Editing a helical minibinder against a Streptomyces SH3 domain-containing protein

A tryptophan near the end of the target chain offers a broad aromatic surface, with an isoleucine beside it and two aspartates nearby. The target is an SH3 domain-containing protein from Streptomyces, possibly just one domain of it, and the binder is a 75-residue helical protein. All structures here are computed, and every effect comes from comparing predictions, not measurements.

Target sequence: MRAAAAGLTASVFLGGALALAPAANAVGGHSKCTSDANMNGKVDVTNVNLRKGPGTSYGSYGQLTKGARVYIDCVRQPDITKQPWLYIKVNSGAHKGQRGWVRDDLIYWPIWS

Starting binder: DELSQQRAIFDVFVWRIIKLAKEIGMSEEEADILKSILRSAFEEYLSSGKYKDFSSVIEFMRKIYEALKEKKKKQ

That tryptophan is W112. The binder's first helix runs past it, reaching the target's D104 and D105 and its loop from I80 to P84, while the third helix also meets W112. Edited positions always belong to the binder.

The first mutant is W15Y. In the first helix, W15 lies against the target loop from T81 to P84 and hydrogen bonds to the backbone of K82. Predicted binding shows a gain over the starting design, and the edit is kept. Tyrosine covers the same stretch without the hydrogen bond, and binder I58 now reaches target I111. The smaller ring may let the binder settle more comfortably.

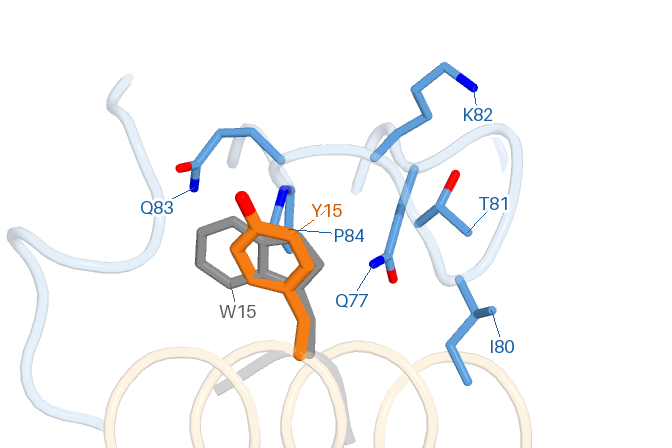
W15Y beside the target loop from I80 to P84, with the old side chain gray, the new one orange and target residues blue. The close-ups each come from a single predicted structure, whose polar contacts are dashed; the description keeps to bonds found in a majority of the models.

Y15F/R16W alters that loop contact along with R16, which forms a salt bridge with target D104 and hydrogen bonds to the backbones of D104 and I107. This binder is predicted to engage the target much less tightly than the best design so far, and is dropped. F15 still covers the loop. W16 hydrogen bonds to D104 but has no charge, and binder K19 loses its salt bridge to target D105. Lost charge pairing is a likely cause, though the edits are not separated.

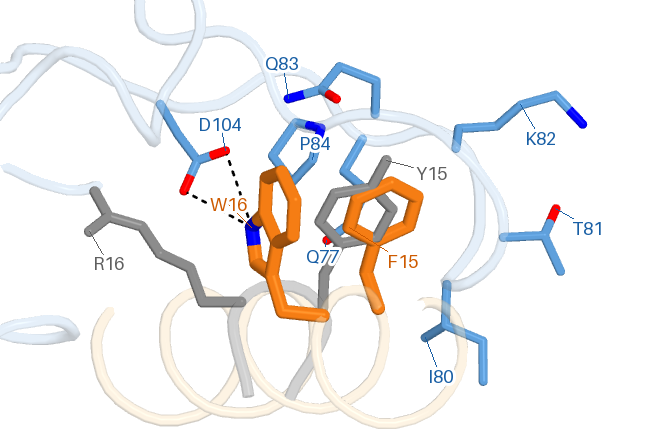
Y15F/R16W with target I80 to P84 and D104.

F13H/R16L replaces a ring resting on target W112 and the arginine paired with D104. The mutant is expected to stick far worse and is discarded. It has no reliable modelled placement, so new contacts cannot be read. Leucine cannot pair with aspartate, and histidine is more polar than phenylalanine; either could matter.

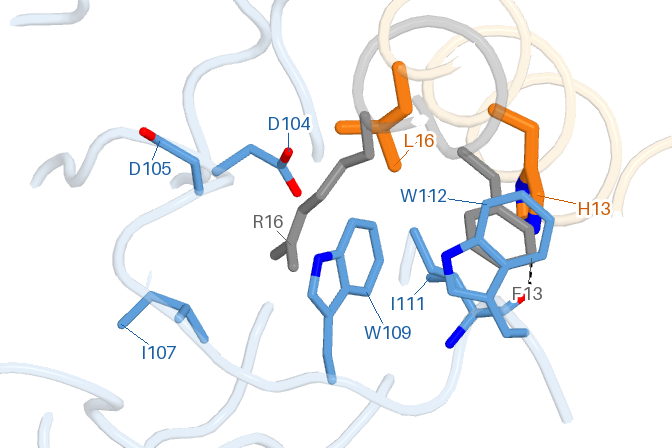
F13H/R16L near target D104, I107, I111 and W112.

In V12N/R62Y, the valine sits among target V75, P84, D104, W109 and W112, while the arginine leans on W112 from the third helix. Relative to the best design so far, this mutant is predicted to bind far worse, and it is not kept. Its position on the target is uncertain. Burying an amide in mostly nonpolar surroundings may be costly, but R62Y could also contribute.

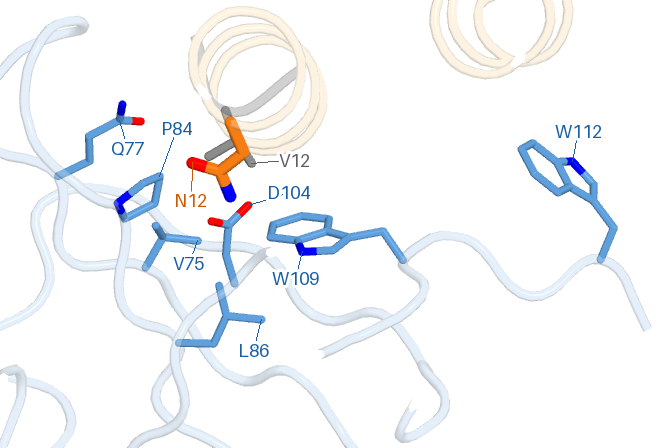
V12N among target V75, P84, W109 and W112.

F13M/Y65F changes two rings that touch target W112, from the first and third helices respectively. The pair appears to improve modelled binding, and both edits are carried forward. M13 reaches I111 as well as W112, and F65 stays on W112. Binder I17 joins them, while R62 gains a hydrogen bond to the target's I111 backbone and contact with S113. Flexible methionine may allow a closer fit around the tryptophan.

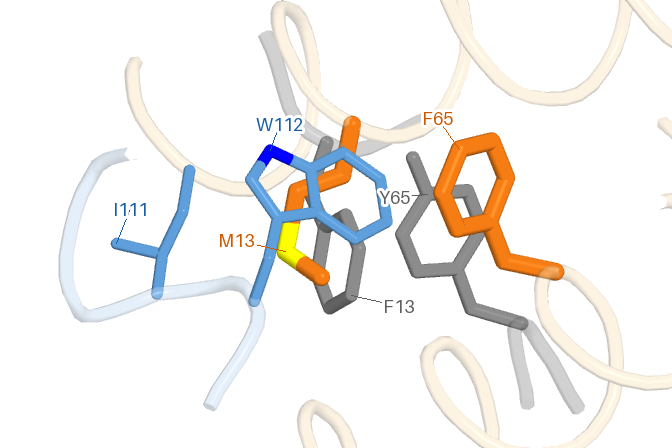
F13M/Y65F beside target I111 and W112.

A8M/Y15A enlarges an alanine that only grazes target S35 and Q77, and removes the ring lying along T81 to P84. In the prediction it performs better than the best design so far, and takes its place. M8 extends across target S35, A37 and V75, while A15 touches only P84. Binder D11 gains a backbone hydrogen bond with target Q77, and V12 reaches I111. The ring is evidently dispensable here, although neither edit can take the credit alone.

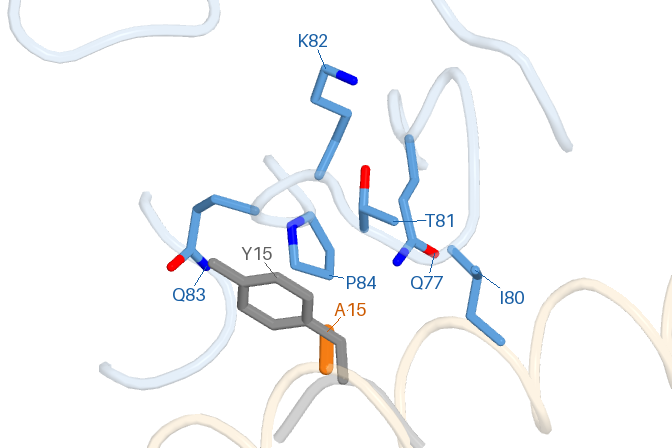
Y15A beside target Q77 and I80 to P84.

R16E/R39V reverses the charge facing target D104 and replaces a second-helix arginine that just brushes I80. The computed result is a loss of binding, so the mutant is set aside. E16 still touches D104, D105 and W112, but puts negative charge next to D104, and V39 makes no lasting contact. Repulsion in place of a salt bridge is the likely explanation.

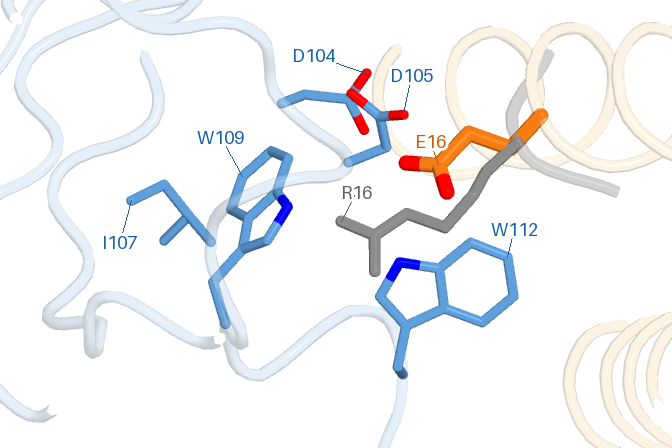
R16E facing target D104, D105 and W112.

M8Y/R62N replaces the methionine on target S35, A37 and V75, and the arginine that meets I111, W112 and S113. This binder is predicted to hold the target much less tightly and is dropped. No dependable arrangement emerges. A rigid ring may fit poorly where methionine bends, or asparagine may be too short to replace arginine.

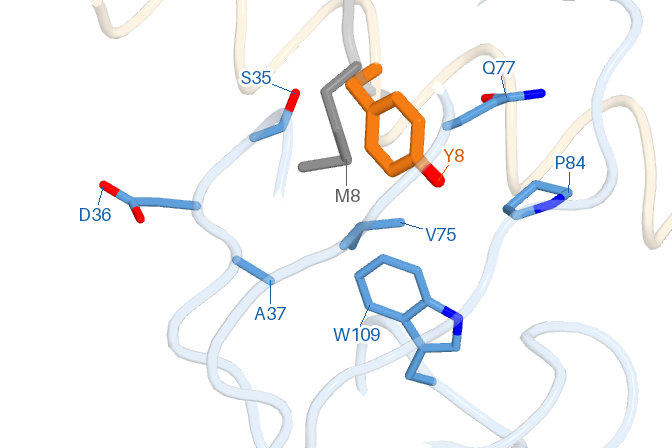
M8Y near target S35, A37 and V75.

I9R/R16S exchanges an isoleucine lying on target I111 and shortens the arginine at D104. It is expected to stick worse than the best design so far, and is not kept. R9 reaches target M39 and hydrogen bonds to the backbones of I111 and S113, but S16 scarcely meets D104 or W112. The new bonds seem not to repay what is lost at position 16.

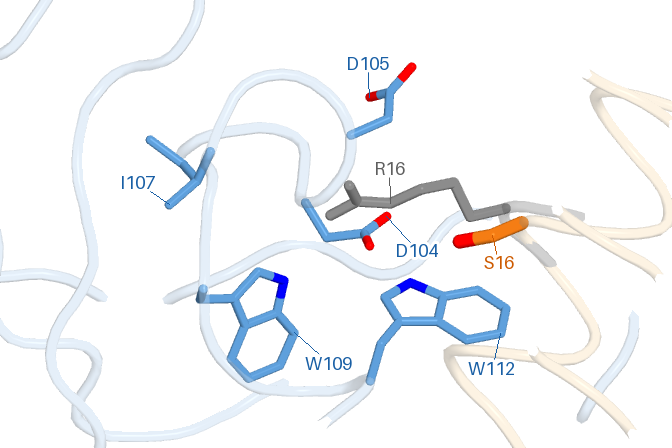
R16S near target D104, I107 and W112.

R62H changes only the arginine that hydrogen bonds to the target's I111 backbone and rests against W112 and S113. The mutant is predicted to bind worse than the best design so far, so arginine stays. Histidine preserves the hydrogen bond and the W112 contact but no longer reaches S113. Arginine's length, or its positive charge near the aromatic ring and chain end, may account for the difference.

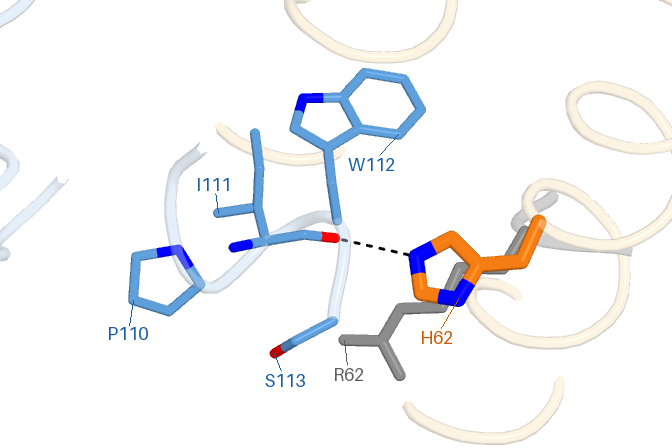
R62H beside target I111, W112 and S113.

K19W/R39D removes a first-helix lysine that pairs with target D105 and hydrogen bonds to Q83, close to the positive R103. It also replaces the arginine at the edge of I80. The edits appear to impair modelled binding and are discarded. Neither new residue keeps a steady hold on the target, and although binder K35 reaches I80, the missing salt bridge probably matters more.

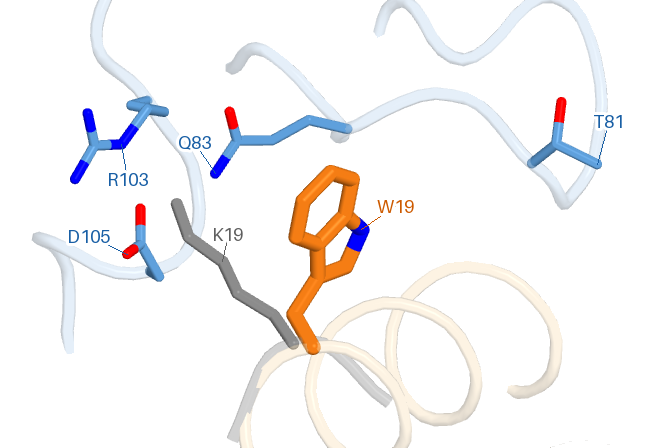
K19W near target Q83, R103 and D105.

A15Y/F65L puts a ring back where alanine touches target P84, and removes the ring resting on W112. The mutant is computed to perform worse than the best design so far, and is dropped. Y15 again covers T81 to P84 and L65 still meets W112, but binder R16 loses its hydrogen bond to the target's I107 backbone. Either edit might shift the helix; broader loop contact alone does not ensure a gain.

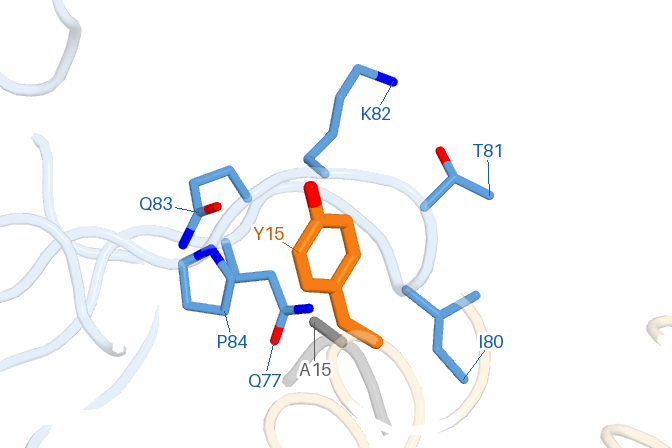
A15Y against target T81 to P84.

F65Y/E66D restores a hydroxyl to the ring on target W112 and shortens a neighbouring glutamate that has no regular target contact. Predicted binding is about level with the best design so far, which is retained. Y65 stays on W112, D66 remains out of contact, and binder R62 adds a hydrogen bond to the target's P110 backbone. Either ring seems acceptable, hinting that F13M supplied the earlier gain.

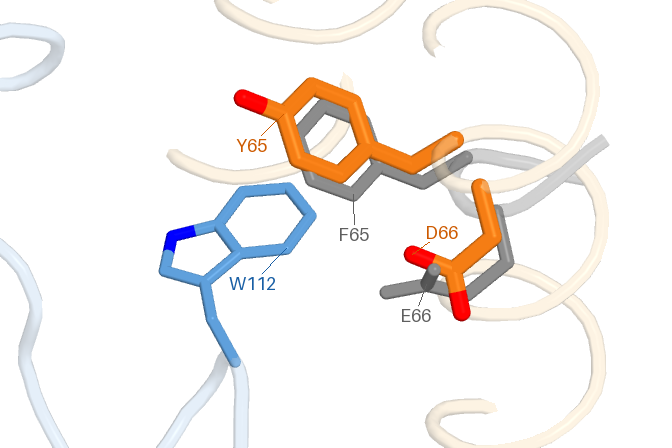
F65Y/E66D with target W112.

R16K keeps the positive charge of the residue that meets target D104, D105, I107 and W112. This binder is predicted to engage the target far less tightly, and arginine is retained. Lysine still forms the D104 salt bridge and touches I111, but loses the backbone hydrogen bonds and the W112 contact. Charge alone is apparently insufficient: arginine's flat guanidinium group can donate hydrogen bonds in several directions at once.

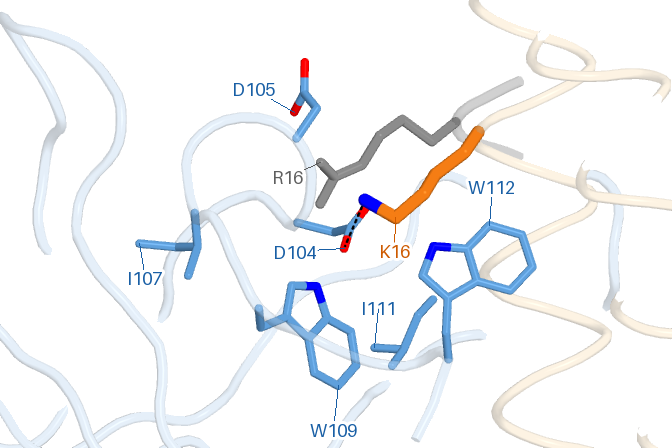
R16K among target D104, I107, I111 and W112.

K19Q/F65A neutralises the lysine paired with target D105 and trims the ring on W112. It is expected to stick far worse and is set aside. Q19 hydrogen bonds to D105 without a salt bridge, A65 hardly reaches W112, and binder R16 loses its bond to the target's I107 backbone. Weaker charge pairing and reduced cover of the tryptophan may both contribute.

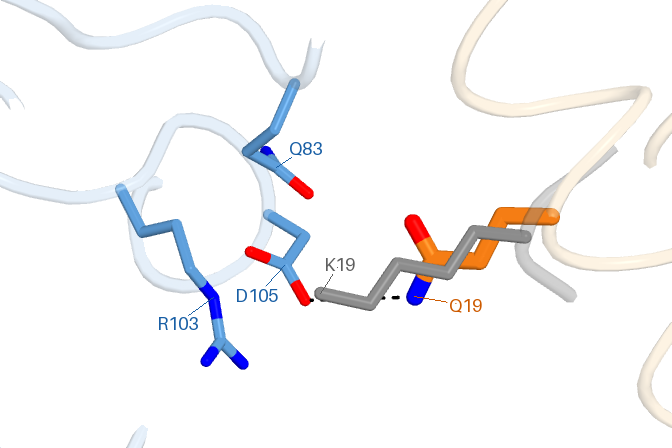
K19Q near target Q83, R103 and D105.

K19R offers a different positive group to target Q83 and D105, the lysine's partners. It is expected to bind about as well as the best design so far, which stands. Arginine preserves the hydrogen bond and salt bridge and also lies against target R103. Unlike position 16, this site seems to accept either basic side chain.

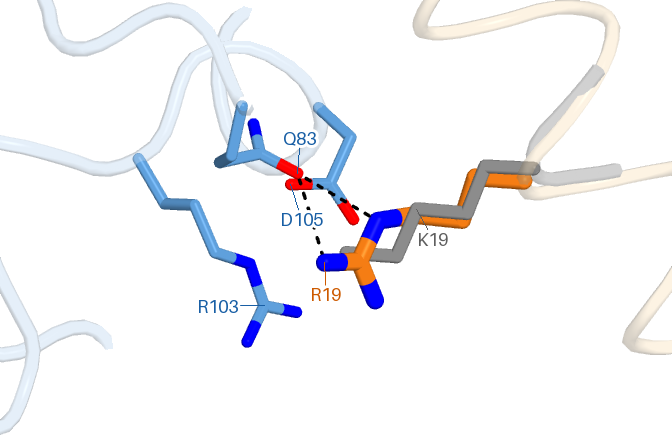
R19 of the K19R mutant with target Q83, R103 and D105.

K19E reverses the charge of that same lysine, between target D105 and R103. It appears to impair modelled binding severely and is dropped. Glutamate finds no stable partner, even with R103 nearby, and binder R16 loses some contact with D104 and D105. The aspartates, more than R103, seem to decide which charge suits this spot.

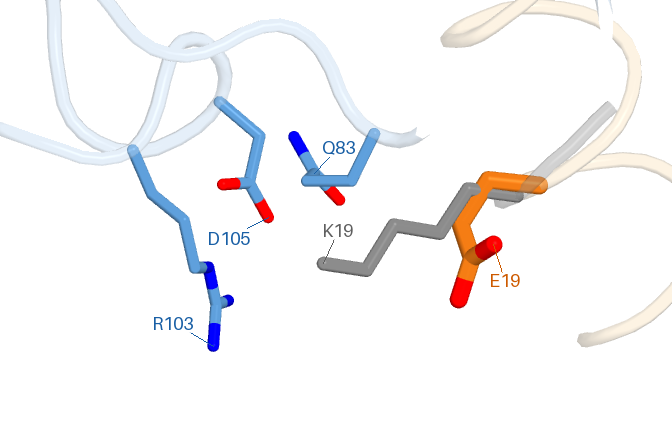
K19E near target Q83, R103 and D105.

F10H/V14K changes two nonpolar first-helix residues that rest on target I80. The mutant is computed to perform worse than the best design so far and is not kept. H10 loses steady contact, K14 only skims I80, and binder V12 loses its backbone hydrogen bond with target Q77. Polar side chains probably make poor partners for this isoleucine.

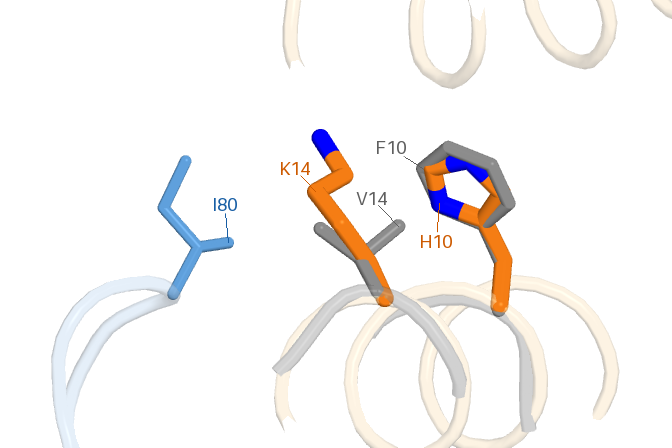
F10H/V14K beside target I80, with the old binder laid onto the new pose.

The best design overall carries A8M/F13M/W15A/Y65F relative to the start. It is predicted to bind far better than the starting design, with a confidently modelled interface.

Final binder: DELSQQRMIFDVMVARIIKLAKEIGMSEEEADILKSILRSAFEEYLSSGKYKDFSSVIEFMRKIFEALKEKKKKQ

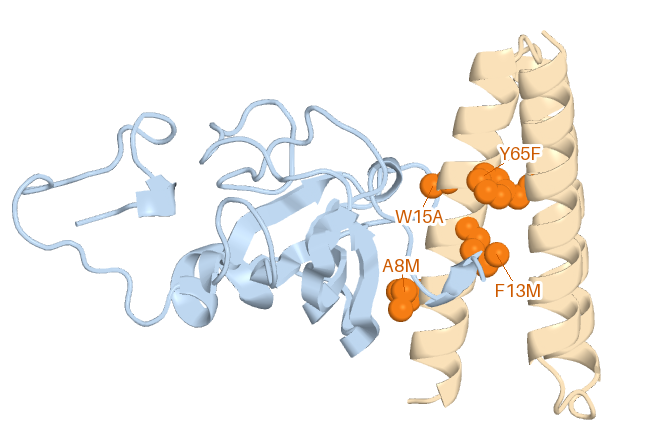
The whole final complex, with the target pale blue, the binder pale orange and side chains that differ from the start as orange spheres.

The predictions favor a binder that pairs with the target's two aspartates and surrounds W112. Position 16 wants arginine, which reaches D104, the I107 backbone and W112 together; even lysine is a poor substitute. Position 19 wants a positive charge for D105, from lysine or arginine. Around target I111 and W112, the favored set is methionine at 13, arginine at 62 and phenylalanine or tyrosine at 65.

Elsewhere, on evidence from paired edits, the predictions favor nonpolar side chains: methionine at 8 across target S35, A37 and V75, valine at 12 against P84 and W109, and phenylalanine at 10 with valine at 14 on I80. Alanine suffices at 15 alongside M8. They argue against acidic or neutral replacements at 16 and 19, polar groups at 10, 12 and 14, and shorter side chains at 62 or nonaromatic ones at 65.